A binder for this PAS domain-containing protein from Actinomycetota has to cover a largely nonpolar surface spread over a helix, several strands and their loops. Burying such a surface can drive association, but side chains must fit its contours, and polar groups that lose water need new partners.

Target sequence: MAQNGQQPLPLIMMRELADNVATPLFLVDREGVLVYYNEAAEVLLGLRFVDAGSLTADQWSERWAAEDVEGNPLPNDQRPIAVAMRERRPTHRPMNLLNGDGSKRTIEVTAFPLLARADEVVGAVAIFWEHAGAG

Starting binder: SEEEKEVLEYLKKNFPPIYKILSDIIEKGKILFKKAKGELKEVLKKLFRQILEGFLEVTEDEEVKKALREILSQ

Predicted starting complex, target first:
Amino acid sequence: MAQNGQQPLPLIMMRELADNVATPLFLVDREGVLVYYNEAAEVLLGLRFVDAGSLTADQWSERWAAEDVEGNPLPNDQRPIAVAMRERRPTHRPMNLLNGDGSKRTIEVTAFPLLARADEVVGAVAIFWEHAGAG
Amino acid sequence: SEEEKEVLEYLKKNFPPIYKILSDIIEKGKILFKKAKGELKEVLKKLFRQILEGFLEVTEDEEVKKALREILSQ
């Protein structure tokens, strides 16, 4: 029976932080596979992490589609997590998040690569929040 | 310090979501930092720095940059 390897320490510690904050966090490994998202993120995503489980980048991108703020589909390789991992730099953009029930929320997303060494990406995290003031 | 308080109050008034996010992460991160030992403390410090520097790199507001630099100097 094949076993997943242990997660790198930066991923383990980021998951611990995500468990303890009220800020929505969405965490992936170096392949873009979903590792965790916290309770605050569950509110915006509309699905508990225990029910979603581990999803590949294509799977979670289909589950929660994205648009730019003008309503155009956002390609998977232009999502903040993908850009941050590919470019190994933080990135930020607003976008519309579409839940499976068709609801749409405008959110701000800042994504960061998680680095174990200067050039080694071991995963990424997205920190996101809904625009203030909408009701 | 008074400079830090003034900068944080500016963020709270003018950029409430960013203030809320940073305050949340810093407060909870300090609790985790006290619990962490050895290598885990160093990993957590690096994660904190990565988060703050990430927001610093992507923000365009000069006062938010000033606030982030002040926090990073601690």

All structures and binding outcomes here are model predictions, not measurements. The binder meets the target with its second helix (including positions 17–32) and third helix (including 39–58). Each variant edits the reference, the best design so far, and is compared with it. Edits come in pairs, so their separate effects are inferred.

## Positions 17 and 40

What does Pro17→Val/Leu40→Lys do, where proline touches target Trp129 and leucine touches target Leu9 and Met13?

The variant ranks better and becomes the reference. Both new residues keep those partners, and binder Val43 gains target Pro10. Lysine can pack with its hydrocarbon stem while leaving its charge in water, though the contacts do not reveal which edit helps.

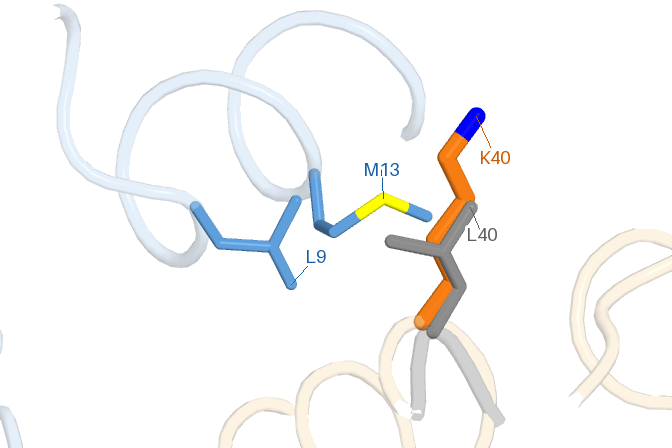
Leu40→Lys beside target Leu9 and Met13, with the old side chain gray, the new one orange and target residues blue. Throughout, dashed lines are the polar contacts of just the one model drawn; the text counts only contacts that most of the models share.

## Positions 40 and 57

How does Lys40→Phe/Glu57→Phe fare, replacing charged residues that lie against target Leu9 and Met13, and target Pro90, respectively?

Predicted affinity decreases sharply. Phe40 touches only Leu9, while Phe57 packs against target Arg89 and Pro90. A ring cannot form the salt bridge that glutamate makes with Arg89 in the starting design, which may matter.

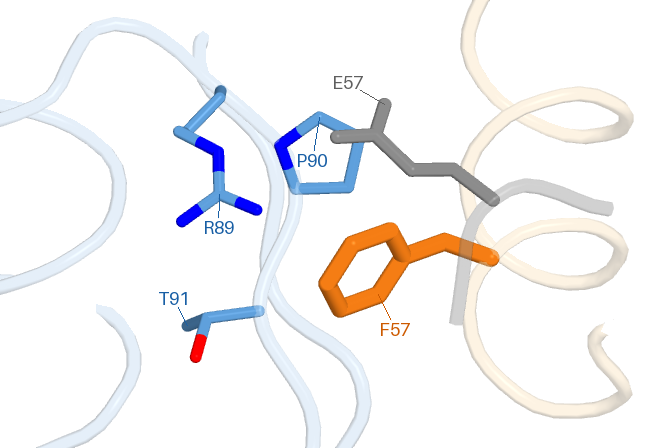
Glu57→Phe with target Arg89, Pro90 and Thr91.

## Positions 32 and 47

Leu32 covers target Glu16 and Leu17, and Leu47 covers target Pro10, Met13 and Met14. What follows from Leu32→Ala/Leu47→Phe?

The calculation strongly disfavors it. Ala32 has no steady contact, and Phe47 shifts to target Met14, Leu17 and Leu114. Alanine is probably too short, and the ring may disturb the fit.

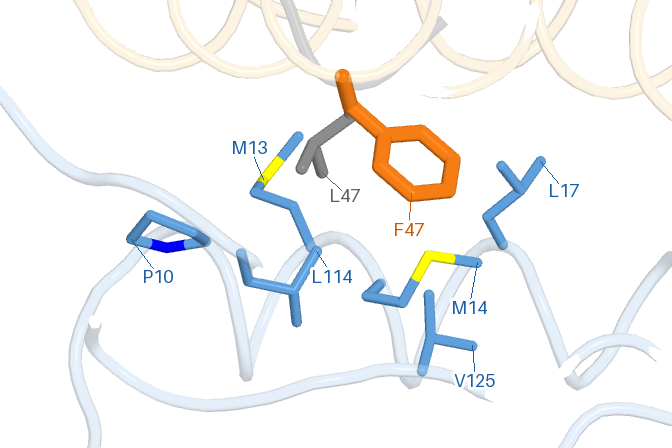
Leu47→Phe among target Pro10, Met13, Met14, Leu17 and Leu114.

## Positions 24 and 55

Asp24 hydrogen-bonds to target Ala22 and Thr23, while Phe55 rests on target Thr110, Phe112, Ile127 and Trp129. What about Asp24→Tyr/Phe55→His?

It ranks far worse, and the model cannot place the binder with confidence. With no contacts to interpret, losing a polar anchor and a hydrophobic one together is only a plausible explanation.

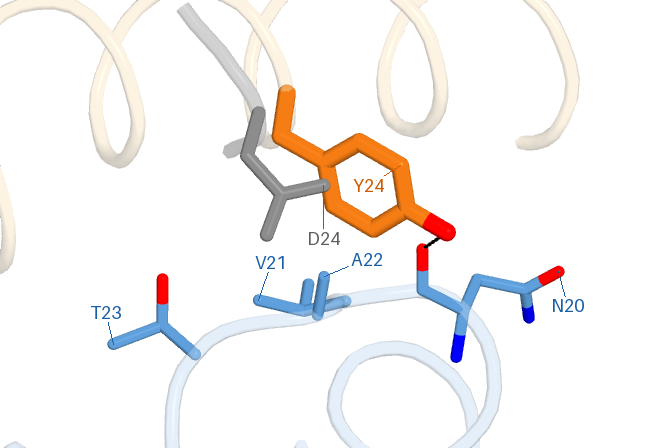
Asp24→Tyr near target Asn20, Val21, Ala22 and Thr23.

## Positions 18 and 47

What happens with Ile18→Asp/Leu47→Ser, where Ile18 touches target Trp129 and Leu47 lies on the target helix?

The binder is much less likely to bind, by the model. Asp18 makes no lasting contact, and Ser47 only grazes target Met14. Short polar groups presumably cover these greasy surfaces poorly.

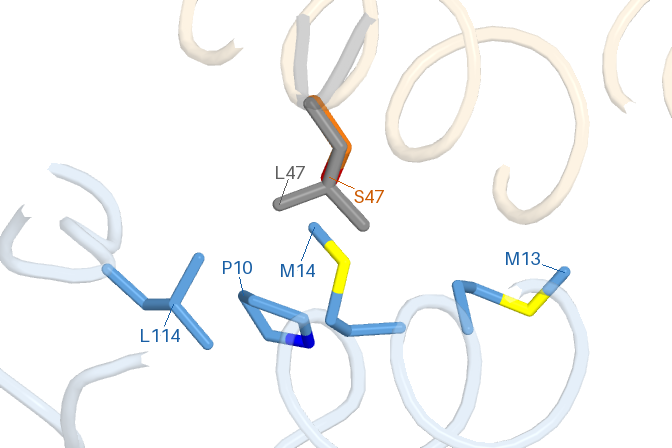
Leu47→Ser with target Pro10, Met13, Met14 and Leu114.

## Positions 39 and 55

Is Glu39→Phe/Phe55→Gln a gain or a loss, given that Glu39 touches target Leu9 and Phe55 spans the target strands?

The pair is expected to hurt badly. Phe39 still touches Leu9, but Gln55 merely brushes target Thr110, Phe112 and Trp129. As with histidine, a more polar residue seems a poor substitute for this ring.

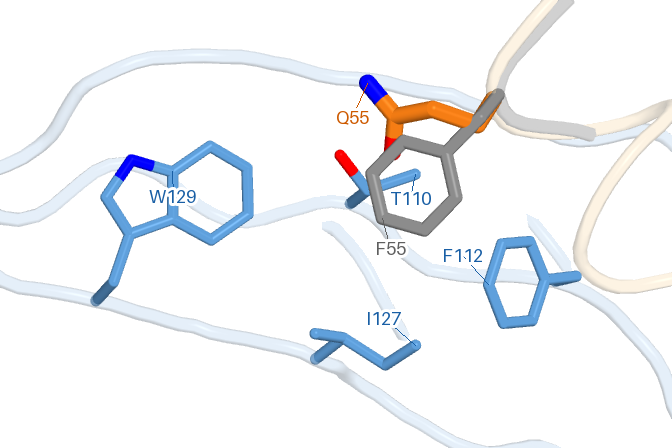
Phe55→Gln facing target Thr110, Phe112, Ile127 and Trp129.

## Positions 17 and 54

Val17 touches target Trp129, and Gly54 hardly reaches target Pro90 and Phe112. What does Val17→Lys/Gly54→Met bring?

It ranks worse. Lys17 keeps Trp129, and Met54 packs on target Pro90, Thr110 and Phe112, but binder Phe55 loses Thr110. Methionine may crowd its neighbor.

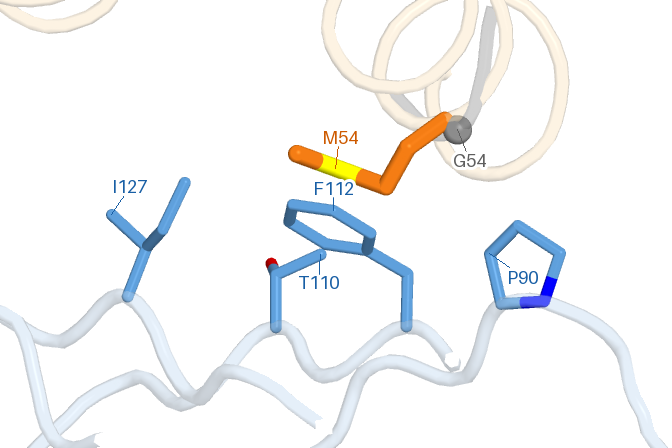
Gly54→Met with target Pro90, Thr110, Phe112 and Ile127.

## Positions 51 and 58

How does the model judge Ile51→Tyr/Val58→His, where Ile51 meets target Met14 and Val58 meets target Pro90, Thr91 and His92?

Predicted affinity decreases steeply. Tyr51 moves to target Phe112 and Ile127, and His58 hydrogen-bonds to His92 and touches target Glu108. Binder Asp24 loses its bonds to target Thr23, suggesting that the larger residues displace the binder.

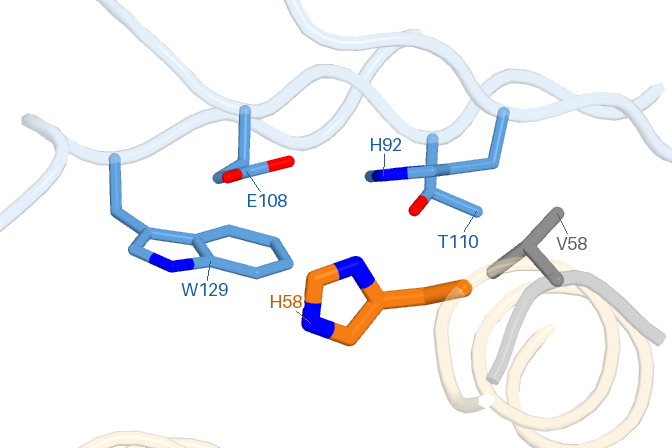
Val58→His near target His92, Glu108, Thr110 and Trp129, with the old binder laid onto the new pose.

## Positions 46 and 54

Lys46 hydrogen-bonds to the backbone of target Ala116, and Gly54 makes little contact. What comes of Lys46→Tyr/Gly54→Leu?

The result ranks far worse. Tyr46 trades that bond for packing on target Leu115. Leu54 reaches target Pro90, Thr110 and Phe112, while binder Phe55 loses the latter two, again hinting at crowding.

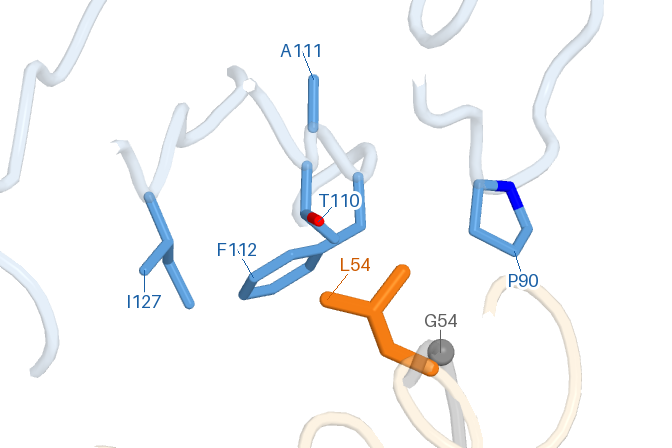
Gly54→Leu with target Pro90, Thr110, Phe112 and Ile127.

## Positions 25 and 40

What is the effect of Ile25→Phe/Lys40→Tyr, when Ile25 skims target Val21 and Ile127, and Lys40 lies along target Leu9 and Met13?

The calculation disfavors it. Tyr40 keeps the same partners, and Phe25 packs broadly on target Leu17, Val21, Thr23, Leu25 and Ile127. The added bulk may nudge binder Asp24, which loses its bond to the Thr23 backbone.

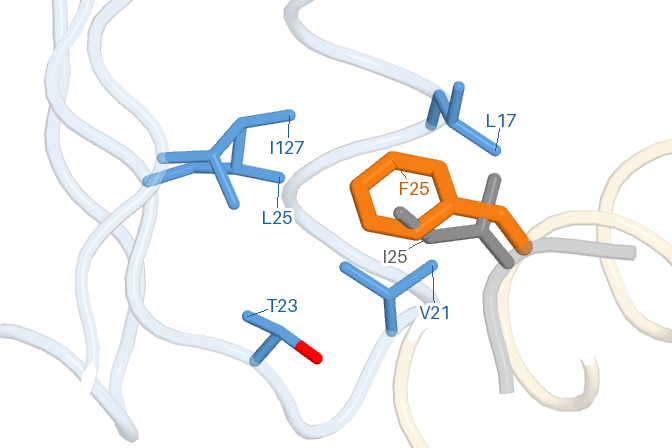
Ile25→Phe among target Leu17, Val21, Thr23, Leu25 and Ile127.

## Positions 43 and 57

Val43 sits on target Leu9, Pro10 and Met13, and Glu57 on target Pro90. Where does Val43→Phe/Glu57→Leu lead?

This variant is less likely to bind, by the model. Phe43 loses Leu9, while Leu57 adds target Thr91 and His92. The ring may be oversized, and leucine offers no charge to nearby target Arg89.

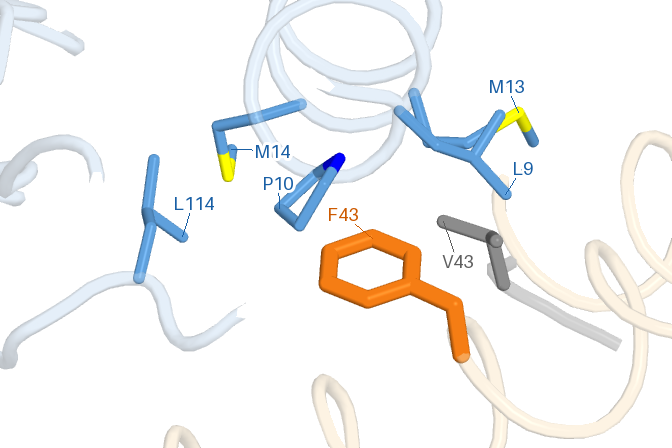
Val43→Phe with target Leu9, Pro10, Met13, Met14 and Leu114.

## Positions 43 and 58

What about Val43→Ile/Val58→Ala, which edits one valine on the target helix and another against target Pro90, Thr91 and His92?

Predicted affinity decreases. Ile43 keeps valine's partners, but Ala58 retains only His92, so lost packing there is the likelier cause.

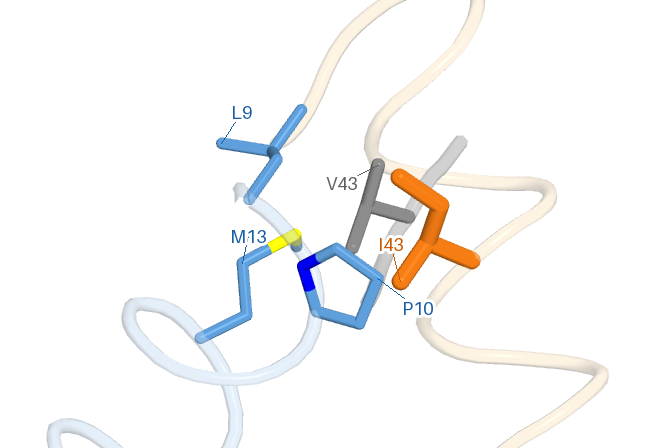
Val43→Ile beside target Leu9, Pro10 and Met13.

## Positions 44 and 51

Leu44 touches target Met13, and Ile51 touches target Met14. How does Leu44→Phe/Ile51→Val compare?

These edits are expected to hurt. Phe44 finds no new partner, and Val51 scarcely reaches target Met14, Phe112 and Ile127. Valine probably underfills the space.

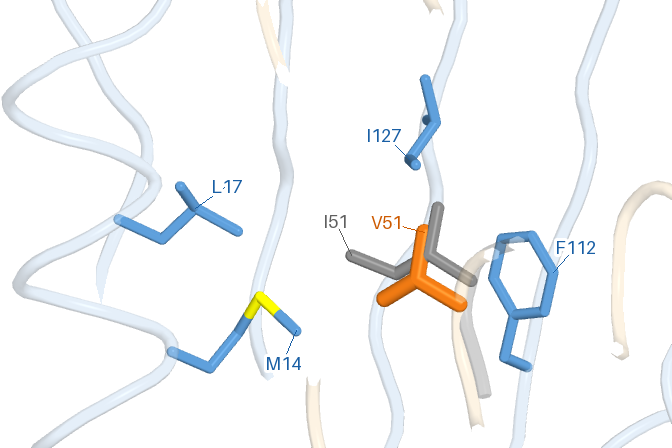
Ile51→Val with target Met14, Leu17, Phe112 and Ile127.

## Positions 15 and 54

Phe15, in a binder loop, has no steady target contact, and Gly54 only brushes the surface. What does Phe15→Ser/Gly54→Ala change?

The calculation favors this variant, which becomes the reference. Ser15 stays off the target, Ala54 packs on target Pro90 and Phe112, and binder Ile51 gains Phe112 as Phe55 loses it. A methyl group may fill a gap too small for methionine or leucine, and alanine suits a helix better than glycine.

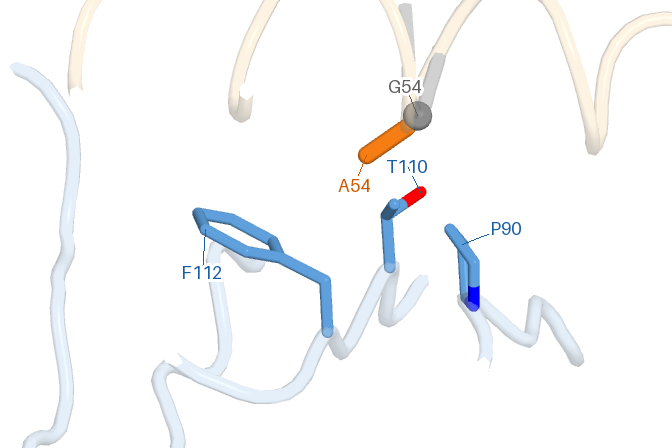
Gly54→Ala with target Pro90, Thr110 and Phe112.

## Positions 32 and 51

How does Leu32→Ser/Ile51→Trp fare, where Leu32 covers target Glu16 and Leu17, and Ile51 now bridges target Met14 and Phe112?

It ranks far worse. Ser32 hardly meets Leu17, while Trp51 adds target Leu17, Leu25 and Ile127, and binder Asp24 loses its bonds to target Thr23. Shortening residue 32 again removes packing, and tryptophan may wedge the surfaces apart.

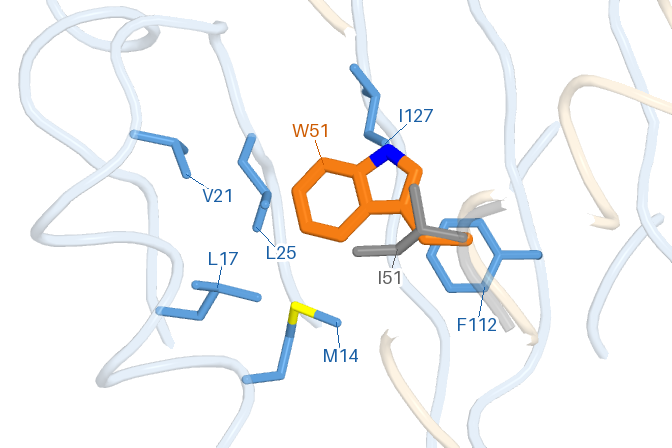
Ile51→Trp among target Met14, Leu17, Val21, Leu25, Phe112 and Ile127.

## Positions 36 and 47

Ala36, in a binder loop, makes no lasting target contact, and Leu47 now touches target Met13 and Met14. What follows from Ala36→Ile/Leu47→Val?

Predicted affinity increases, and both edits enter the reference. Ile36 reaches Met13, and Val47 packs on target Pro10 and Met14. Valine, smaller than phenylalanine and greasier than serine, may fit well while isoleucine takes over Met13. Binder Asp24 loses its bonds to target Thr23 here too, so they appear dispensable.

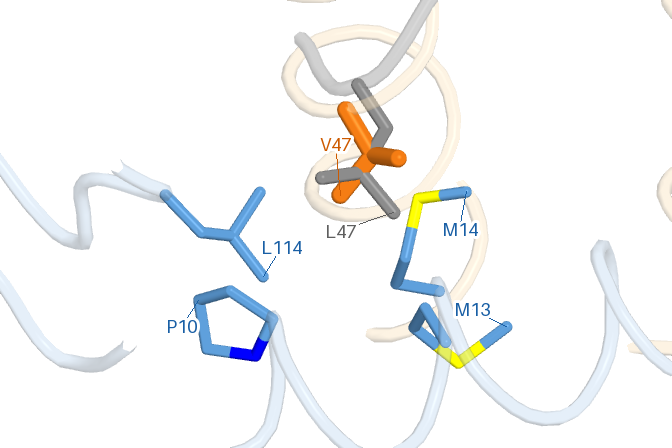
Leu47→Val with target Pro10, Met13, Met14 and Leu114.

## Positions 14 and 48

Neither binder Asn14, in the first helix, nor Phe48 holds a steady target contact. What does Asn14→Gln/Phe48→Val do?

It ranks better and becomes the reference. Gln14 stays clear, and Val48 just grazes target Leu17. Binder Ile18, Val47 and Ile51 gain target Trp129, Leu114 and Ile127, respectively, so the benefit may be indirect, through repacking.

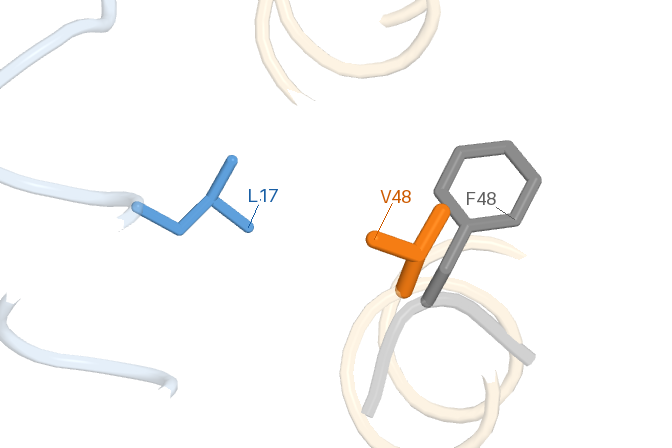
Phe48→Val near target Leu17.

## What this target wants

The best design overall carries Asn14→Gln/Phe15→Ser/Pro17→Val/Ala36→Ile/Leu40→Lys/Leu47→Val/Phe48→Val/Gly54→Ala. It ranks far better than the start, with a confidently predicted interface.

Final binder: SEEEKEVLEYLKKQSPVIYKILSDIIEKGKILFKKIKGEKKEVLKKVVRQILEAFLEVTEDEEVKKALREILSQ

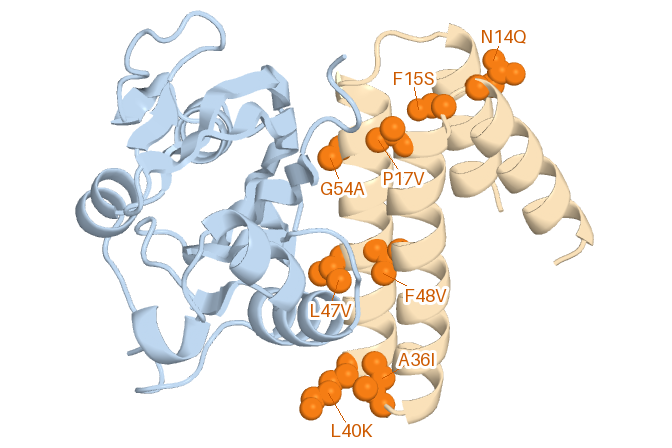
The final complex, with the target pale blue, the binder pale orange and side chains that differ from the start as orange spheres.

The predictions favor closely fitted aliphatic side chains along the target helix: binder Leu32, Ile36, Val43 and Val47, flanked by the stem of Lys40. Across the strands and adjoining loop they favor medium-sized Ile51, small Ala54, aromatic Phe55 and branched Val58, with Val17, Ile18 and Ile21 covering target Trp129.

Polar contacts complete the modelled interface: binder Asp24 and Gln50 bond to the backbones of target Ala22 and Leu115, and Glu57 pairs with target Arg89.

The calculation disfavors variants with new aromatic rings at binder positions 25, 40, 43, 47 or 51, long side chains at 54, or nonpolar residues at 57. It also disfavors those that shorten 32, 51 or 58, or put polar residues at 18, 47 or 55. Though each lesson rests on paired edits, the predictions repeatedly favor fit over added bulk.